Student: The target is an L,D-transpeptidase from Lentisphaerota, and the site poses an awkward chemical problem. Greasy, aromatic, polar and positively charged side chains crowd together on its strands, while acidic residues line a neighbouring helix. How can one small helical protein suit them all? Here are the two starting sequences.

Target sequence: MMALQRVNELSKTSSTIHPGDSLLYFEGTWSIKVSKSQFCLNLYFNDKLYRVYEVGVGRQDRTPSGTFEISTKSMRPSWSPPGREPLPYGHPENIIGTRWLGLRAIEGTDTSIKGYGIHGTIEPESVGTPSSAGCIRLRNEEVEELFDFIPEPSQAKVRVTIVE

Starting binder: MTLLERLSLLAHRLIRASPKKKKRLVATLTRRVKKNSSNKKFLRKFFKRIRAMKKAKSKSKAARAAAQEIMFVLIKHFN

Computed backbone of the complex, before any changes:
């Protein structure tokens, strides 16, 4: 399970991993809340706060508010800019960074809202600002951690609530 | 945002804070923690981690580790 693998990797890089927090949470329910005005993403395990990350959001309120779920996960994502051929992972102009978590609108949120996600960035200084085209940006090392906690969409639902 | 969420966000922002911003954020975080708890055992653990953060270089692995420890102490106490 990726959450357990992430804990093992953290143990290799830190001697302060706490067993009760890191090794036992992989069987439970994950959810996310994003506050656009606070530029933060809260990760919950069994409805209790587990992690907080600073995020970038869309300029001019382009990040939609609503209820979503994680619909896709991709490591080392390629990026298809509008009207262009895909840029592979690692290309200097691929702005997506190291991970992609795609969003699907649910529970009365306008289902025509598409193309949004939570992802890394090649511009870490933009995190904490409303400067994207609409997606939620994390620093690469932080989105990699988040990605590893989130189960595959086929195996478990992860609610993502985006609020002002 | 809940109190725990606000405190945790302040702790996360310490990772990359410049020396000037770090001083300000530590002061704010400390003031709010002390306003909301007088538990001496918790406060000793919290301030131990704050001291580690003060020694850590901005954006370093040590700063990230210190922030995670601060958040763990906050989550355990205020959850």
């Amino acid at each position: 399970m990726m959450a357990l693998q992430r804990v093992n990797e953290l143990s290799k890089t830190s001697s302060t991993i706490h067993p009760g927090d890191s090794l036992l949470y992989f069987e439970g329910t994950w959810s996310i809340k994003v506050s656009k005005s606070q530029f933060c993403l809260n990760l919950y395990f069994n409805d209790k706060l587990y992690r907080v990350y600073e995020v970038g959001v869309g300029r001019q309120d382009r990040t939609p508010s609503g209820t979503f779920e994680i619909s896709t996960k991709s490591m080392r994502p390629s990026w298809s800019p509008p009207g262009r051929e895909p840029l592979p992972y690692g290309h200097p102009e691929n702005i997506i960074g190291t991970r992609w978590l795609g969003l699907r609108a649910i529970e009365g949120t306008d289902t025509s809202i598409k193309g949004y996600g939570i992802h890394g960035t090649i511009e870490p200084e933009s995190v904490g600002t409303p400067s994207s085209a609409g997606c939620i940006r994390l620093r690469n090392e932080e989105v990699e951690e988040l990605f590893d906690f989130i189960p595959e969409p086929s195996q478990a639902k992860v609610r993502v609530t985006i609020v002002e | 945002m809940t109190l725990l969420e606000r405190l945790s966000l302040l702790a996360h922002r310490l990772i990359r804070a410049s020396p000037k911003k770090k001083k300000r954020l530590v002061a704010t975080l400390t003031r709010r923690v002390k306003k909301n708890s007088s538990n001496k055992k918790f406060l000793r653990k919290f301030f131990k981690r704050i001291r580690a953060m003060k020694k850590a270089k901005s954006k370093s692995k040590a700063a990230r580790a210190a922030a995670q420890e601060i958040m763990f102490v906050l989550i355990k106490h205020f959850n």

Tutor: Bear in mind that every structure and every binding effect we discuss is computed; none is a laboratory measurement. In the starting model, the binder's first helix does most of the work. Its Leu4, Glu5, Ser8, Leu9 and His12 run along target strand residues from Cys40 to Glu54, and its Arg16 sits by the target's Arg139. From the last helix, binder Arg64 reaches the target's Glu141 and Glu142, and binder Ile75 rests against the target's Tyr50.

Student: Start with a double mutant: Glu5 to Met and His12 to Tyr. Do these changes help, hurt, or do nothing?

Tutor: They hurt, and the predicted loss is large. Glu5 touches the target's Asn42, Tyr44 and Leu49 and hydrogen-bonds to Tyr44; His12 lies against Val52, Tyr53 and Glu54 and hydrogen-bonds to Glu142. The mutant isn't placed reliably on the target, so its new contacts can't be read. Losing polar groups at both positions may matter, but the pair can't be separated. The working design stays as it is.

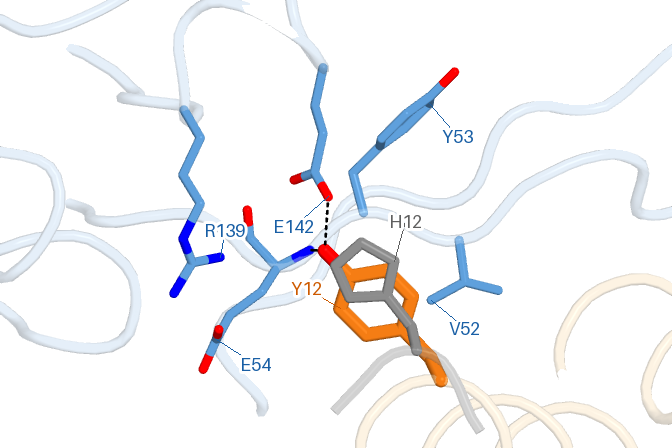
His12 to Tyr on the binder, with the old side chain in gray, the new one in orange and target residues Val52, Tyr53, Glu54, Arg139 and Glu142 in blue. These views use one predicted model apiece and draw its polar contacts as dashes; the text follows the consensus of the predictions, so the two can differ.

Student: Next, Lys61 to Gln, in the last helix. What is the predicted consequence for target engagement?

Tutor: Probably no change in engagement. Neither Lys61 nor Gln61 keeps a steady contact with the target, so losing the positive charge has little to act on. The change isn't carried forward.

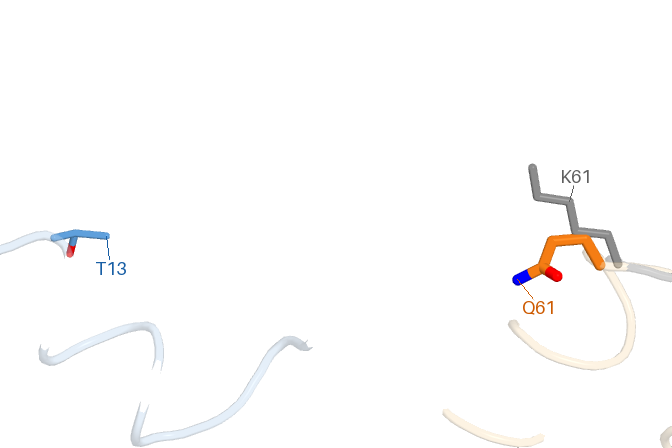
Lys61 to Gln on the binder, shown with target residue Thr13.

Student: Now Leu9 to Val with Ile75 to Leu. How does the pair affect the binder's affinity for the target?

Tutor: Predicted affinity falls a long way. Leu9 fills space against the target's Cys40 and Val52, and Ile75 covers Tyr50. Again the mutant has no dependable predicted placement, so nothing can be read from its contacts. Val is smaller than Leu and may fill the first spot less well, but this pair alone doesn't say which change does the damage. Both are dropped.

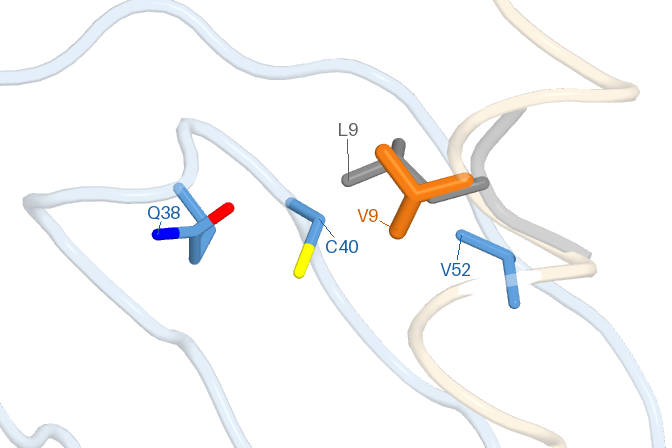
Leu9 to Val on the binder, beside target residues Gln38, Cys40 and Val52.

Student: Suppose Glu5 to Tyr and Lys59 to Gly are introduced. Is binding predicted to drop?

Tutor: Yes, predicted to drop, and by a lot. Glu5 gives up its place beside Asn42, Tyr44 and Leu49, and Lys59 its salt bridge with the target's Glu125. The model can't settle on a binding arrangement, so what Tyr5 does instead is unknown. Both changes remove a charge, but neither can be blamed separately. The working design is unchanged.

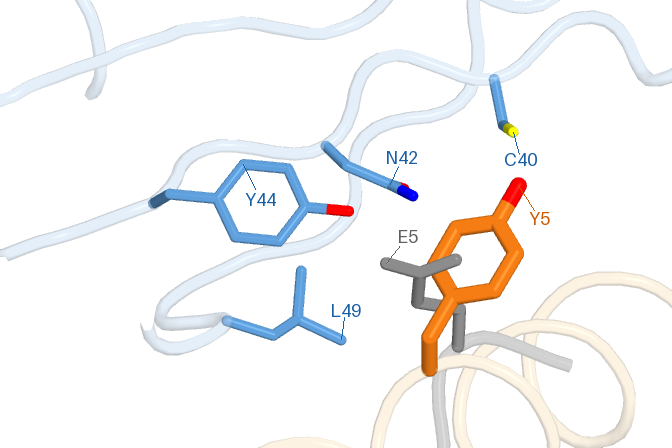
Glu5 to Tyr on the binder, near target residues Cys40, Asn42, Tyr44 and Leu49.

Student: Lys59 to Arg and Phe72 to Leu: helpful, harmful or neutral?

Tutor: Neutral, by prediction. Arg59 keeps the positive charge but loses the steady salt bridge to Glu125, while position 72 has no lasting target contact before or after. Elsewhere, binder Arg16 gains a salt bridge with the target's Glu142 as Arg64 loses its contact there. Those shifts may roughly offset each other. Neither change is kept.

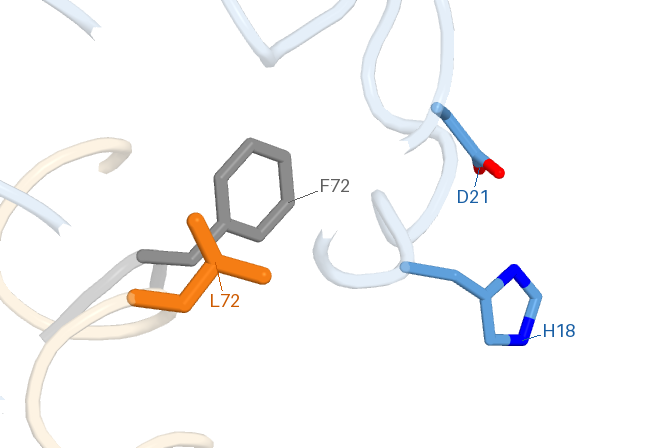
Phe72 to Leu on the binder, with target residues His18 and Asp21.

Student: Try Arg16 to Tyr together with Phe72 to Asp. What should happen to engagement?

Tutor: Probably stronger engagement. Arg16 sits close to the target's Arg139, positive beside positive. Tyr16 still lies against Arg139, and also touches Glu142 and hydrogen-bonds to it. Asp72 comes only marginally near the target's Arg51. Removing the like-charge clash is a plausible reason for the gain, though the two changes aren't tested apart. Both enter the working design.

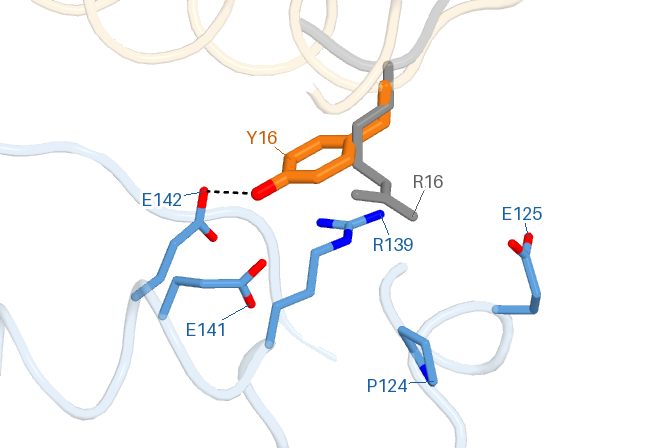
Arg16 to Tyr on the binder, around target residues Pro124, Glu125, Arg139, Glu141 and Glu142.

Student: On that new background, evaluate Glu5 to Met with Asp72 to Glu. What happens to affinity?

Tutor: Predicted affinity decreases sharply. This time the contacts are readable: Met5 still touches Asn42 and Leu49, but the hydrogen bond to Tyr44 is gone. Glu72 gains a salt bridge with Arg51, which evidently doesn't rescue the mutant. The lost polar contact at position 5 is the likelier culprit, though the changes come together. Glu5 and Asp72 stay.

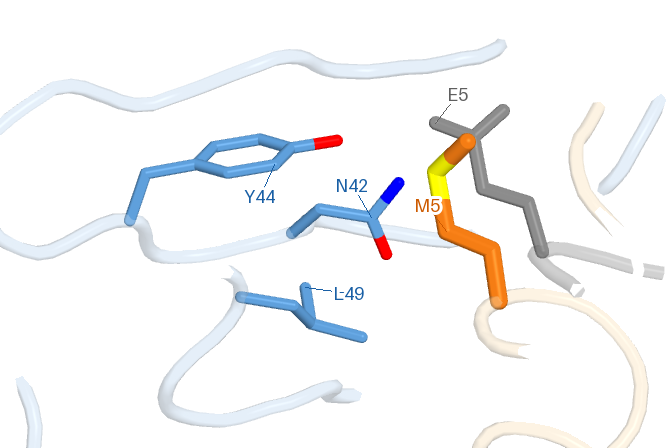
Glu5 to Met on the binder, facing target residues Asn42, Tyr44 and Leu49.

Student: Assume Glu5 to Tyr and Ile15 to Val are made. Does predicted binding fall?

Tutor: Yes, and heavily. Ile15 only grazes the target's Glu142 to begin with, whereas Glu5 holds its hydrogen bond to Tyr44. The mutant's position on the target is too uncertain to show what replaces them. Tyr is bulky and uncharged, so it may be a poor stand-in for Glu, but the pairing leaves that open. Neither change is adopted.

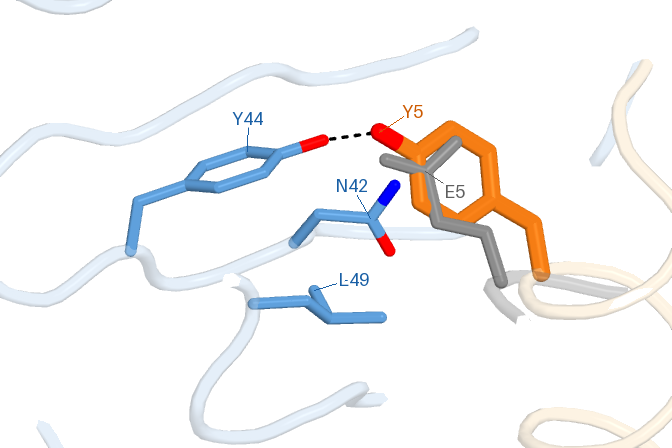
Glu5 to Tyr on the binder in the updated design, with target residues Asn42, Tyr44 and Leu49.

Student: Rate Ser8 to Gln plus Met71 to Ile.

Tutor: It hurts, with a large predicted loss. Ser8 touches the target's Val52; Gln8 reaches both Val52 and Leu49. Met71 gives up a slight contact with Val52, His12 lets go of Glu54 and no longer lies against Glu142, and binder Gln68 leaves Arg51. A longer polar side chain against two greasy residues may be a poor match, but the changes aren't separated. The working design stands.

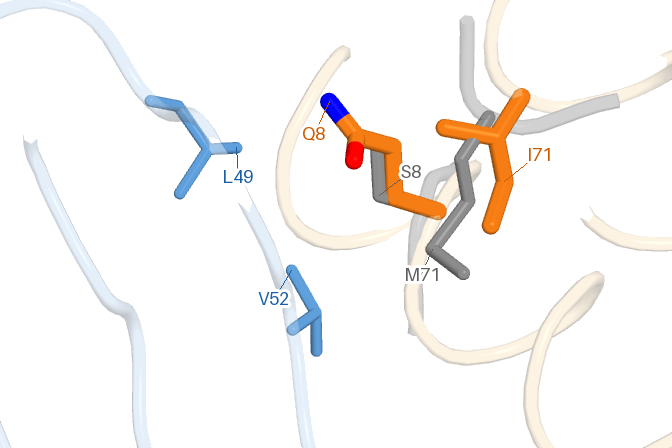
Ser8 to Gln and Met71 to Ile on the binder, beside target residues Leu49 and Val52.

Student: Now a single change, His12 to Asn. What is its likely consequence?

Tutor: Probably stronger engagement, and here one change accounts for it. His12 touches Val52, Tyr53, Glu54 and Glu142, with hydrogen bonds to Glu142 and to the backbone of Glu54. Asn12 keeps both hydrogen bonds while touching only Tyr53 otherwise. A smaller polar side chain may simply fit better here. Glu5 also gains a hydrogen bond to Asn42, though Arg13 loses one to the backbone of Gln38. Asn12 is carried forward.

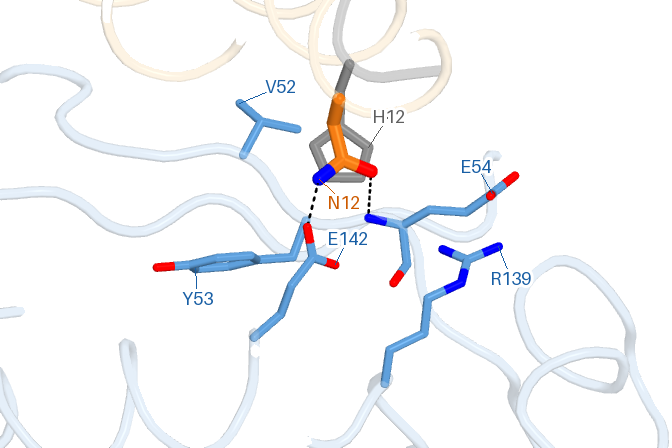
His12 to Asn on the binder, among target residues Val52, Tyr53, Glu54, Arg139 and Glu142.

Student: How does Met71 to Gln alone affect affinity?

Tutor: No discernible effect is predicted. Met71 lies against the target's Arg51; Gln71 instead hydrogen-bonds to the backbone of Val52. One modest contact seems to replace another. Met71 remains.

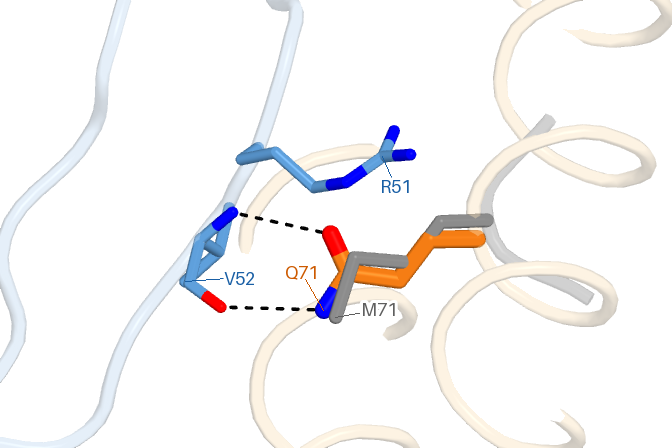
Met71 to Gln on the binder, with target residues Arg51 and Val52.

Student: If Ile75 to Leu is made by itself, is binding predicted to drop?

Tutor: No, it's predicted to stay level. Leu75 still covers Tyr50 and also reaches Leu49, while Met71 loses its contact with Arg51. The two side chains are alike in size and greasiness, which probably explains the tie. It also shifts suspicion for the earlier double mutant towards Leu9 to Val, though the background has since changed. Ile75 stays.

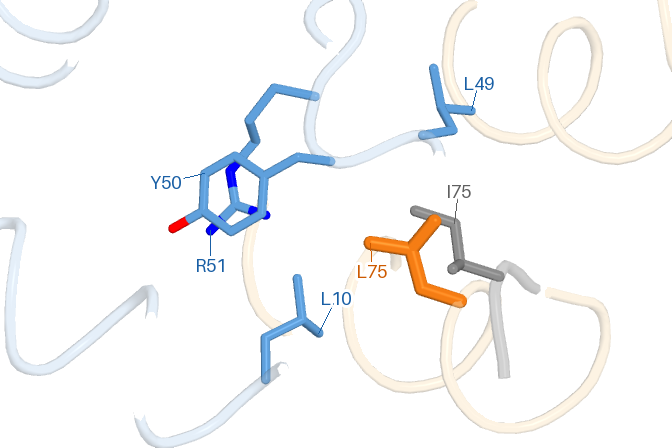
Ile75 to Leu on the binder, near target residues Leu10, Leu49, Tyr50 and Arg51.

Student: And Leu4 to Ile: does it help, hurt or neither?

Tutor: Neither, by prediction. Both side chains rest against the target's Leu49, and Ile75 now touches it too. Swapping one greasy side chain for another of the same size seems to cost nothing. Leu4 is retained.

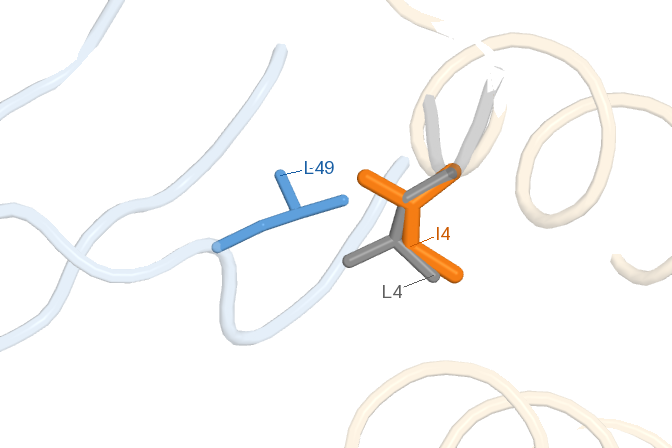
Leu4 to Ile on the binder, against target residue Leu49.

Student: Glu5 to Leu, with nothing else altered. Predict the consequence.

Tutor: Probably much weaker engagement. Leu5 keeps the contacts with Asn42 and Leu49 but loses the hydrogen bonds to Asn42 and Tyr44. Since this change stands alone, it is the clearest sign that position 5 needs its polar, charged group, and not just bulk. Glu5 stays.

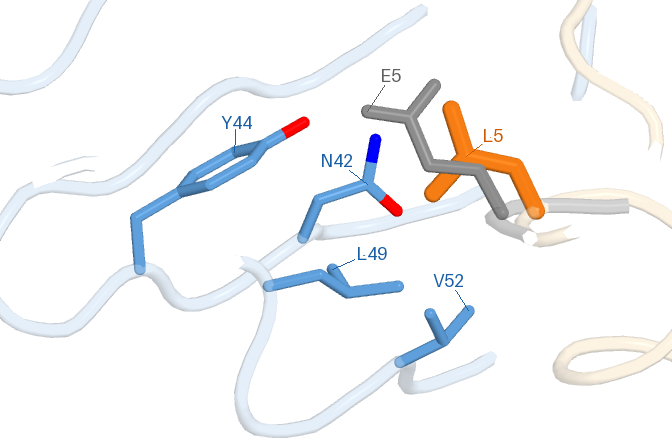
Glu5 to Leu on the binder, with target residues Asn42, Tyr44, Leu49 and Val52.

Student: Take Asn12 to Asp with Arg64 to Leu. What becomes of affinity?

Tutor: A large decrease is predicted. Asp12 gains a salt bridge with Arg51 and keeps the hydrogen bond to the backbone of Glu54, but its negative charge sits near the target's Glu54 and Glu142. Tyr16 also loses its hydrogen bond to Glu142. Leu64 still touches Glu141, as Arg64 does. Repulsion around Asp12 is a reasonable suspect, though losing the positive charge at 64 may contribute. Neither change is kept.

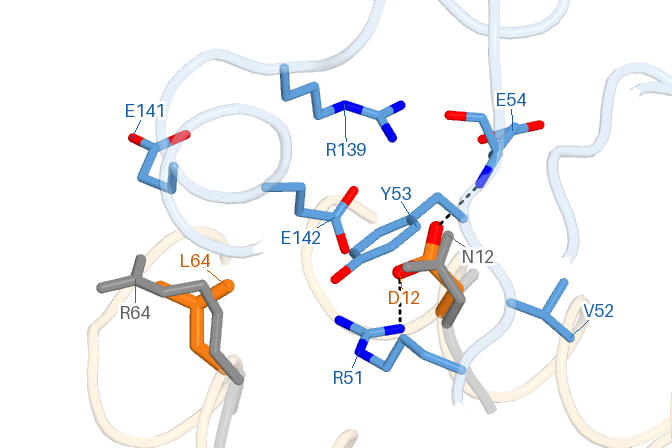
Asn12 to Asp and Arg64 to Leu on the binder, around target residues Arg51, Val52, Tyr53, Glu54, Arg139, Glu141 and Glu142.

Student: Suppose Ser8 to Met and Gln68 to Ser go in together. Does predicted binding drop?

Tutor: No, it's predicted to rise. Ser8 touches only Val52, while Met8 spreads over Leu49, Arg51 and Val52. Ser68 gives up Gln68's hydrogen bond to Arg51 and keeps only fleeting contact there. Greasy Met beside Leu49 and Val52 plausibly drives the gain, but the changes aren't separated. Both join the working design.

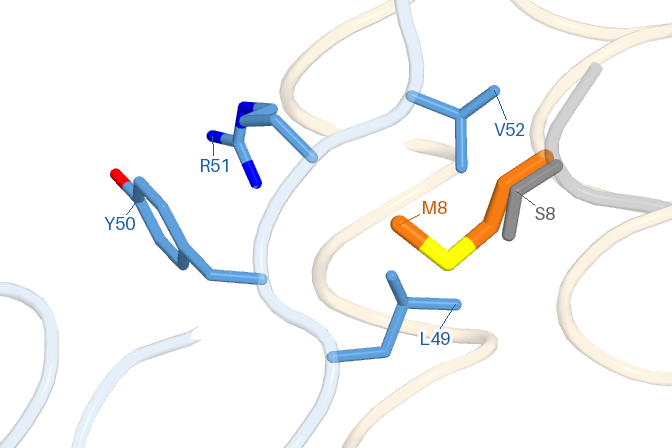
Ser8 to Met on the binder, with target residues Leu49, Tyr50, Arg51 and Val52.

Student: On this version, rate Met71 to Gln with Lys76 to Arg.

Tutor: Neutral, by prediction. Gln71 again exchanges contact with Arg51 for a hydrogen bond to the backbone of Val52. Position 76 has no steady target contact with either residue, and its charge is the same. The working design keeps Met71 and Lys76.

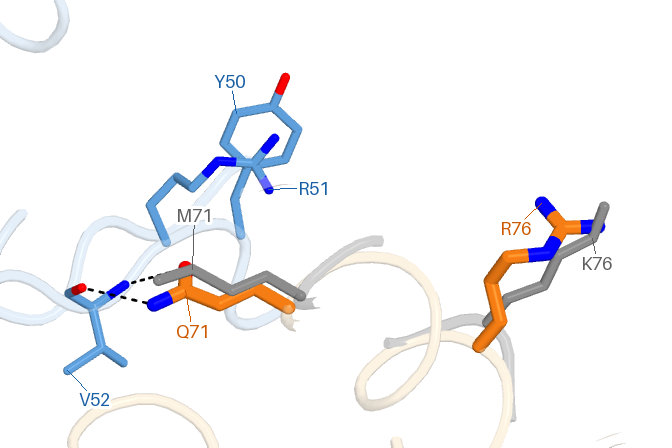
Met71 to Gln and Lys76 to Arg on the binder, near target residues Tyr50, Arg51 and Val52.

Student: What about Met71 to Gln alone on this same version?

Tutor: Probably no change in engagement. Gln71 keeps touching Arg51 and adds the hydrogen bond to the backbone of Val52. Asp72 gains a salt bridge with the target's Arg6, but Glu5 loses its contact with Leu49. Gains and losses may cancel. Met71 stays.

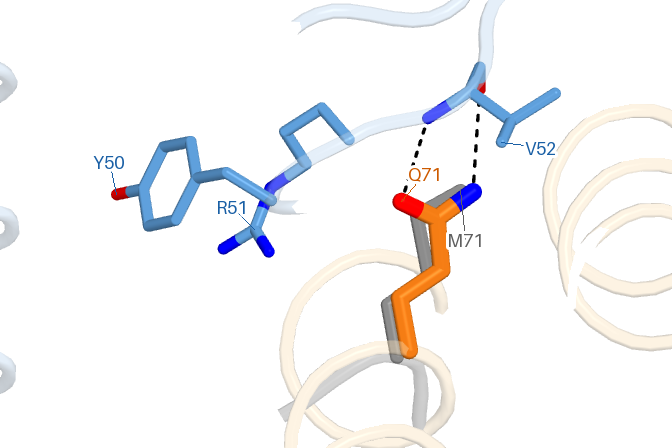
Met71 to Gln on the binder in the later design, beside target residues Tyr50, Arg51 and Val52.

Student: So which design ends up best?

Tutor: The one with Met8, Asn12, Tyr16, Ser68 and Asp72, predicted to bind far better than the starting binder.

Final binder: MTLLERLMLLANRLIYASPKKKKRLVATLTRRVKKNSSNKKFLRKFFKRIRAMKKAKSKSKAARAAASEIMDVLIKHFN

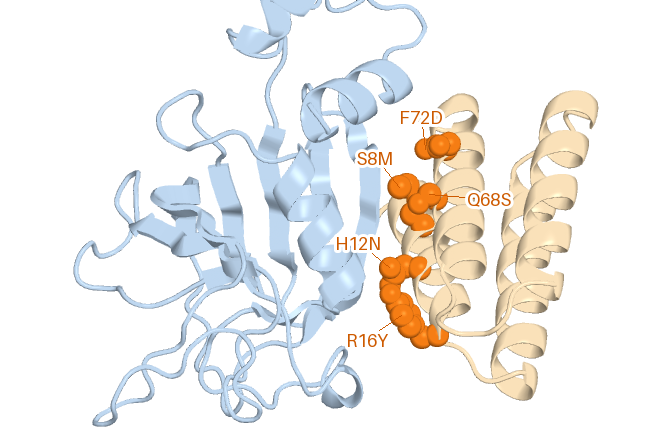
The whole final complex, with the target in pale blue, the binder in pale orange and the side chains that differ from the start as orange spheres.

Student: What, then, does this target want from a binder?

Tutor: The predictions favor a first helix that alternates greasy and polar contacts. Position 5 wants Glu, hydrogen-bonded to Asn42 and Tyr44: Leu alone fails there, and every mutant with Met or Tyr does badly too. Position 12 favors a small, neutral hydrogen-bonding side chain: Asn improves on His, while the mutants carrying Tyr or Asp fare much worse, each alongside another change. Position 16 seems to suit Tyr, which can meet Arg139 and Glu142 without adding positive charge beside Arg139. Position 8 seems to prefer greasy Met over Leu49 and Val52, with Gln a doubtful choice. Those last two lessons rest on paired changes, as does any credit for Asp72, which forms a salt bridge with Arg51 in the final model.

Leu9 is best left alone, since its one tested replacement, Val, belongs to a failed pair. Positions 4 and 75 need a greasy side chain, but Leu and Ile serve equally well. Position 71 accepts Met or Gln, and positions 61 and 76, away from steady contact, offer little to gain. Above all, avoid trading Glu5's hydrogen bonds for grease, and be wary of negative charge near Glu54 and Glu142 or positive charge beside Arg139.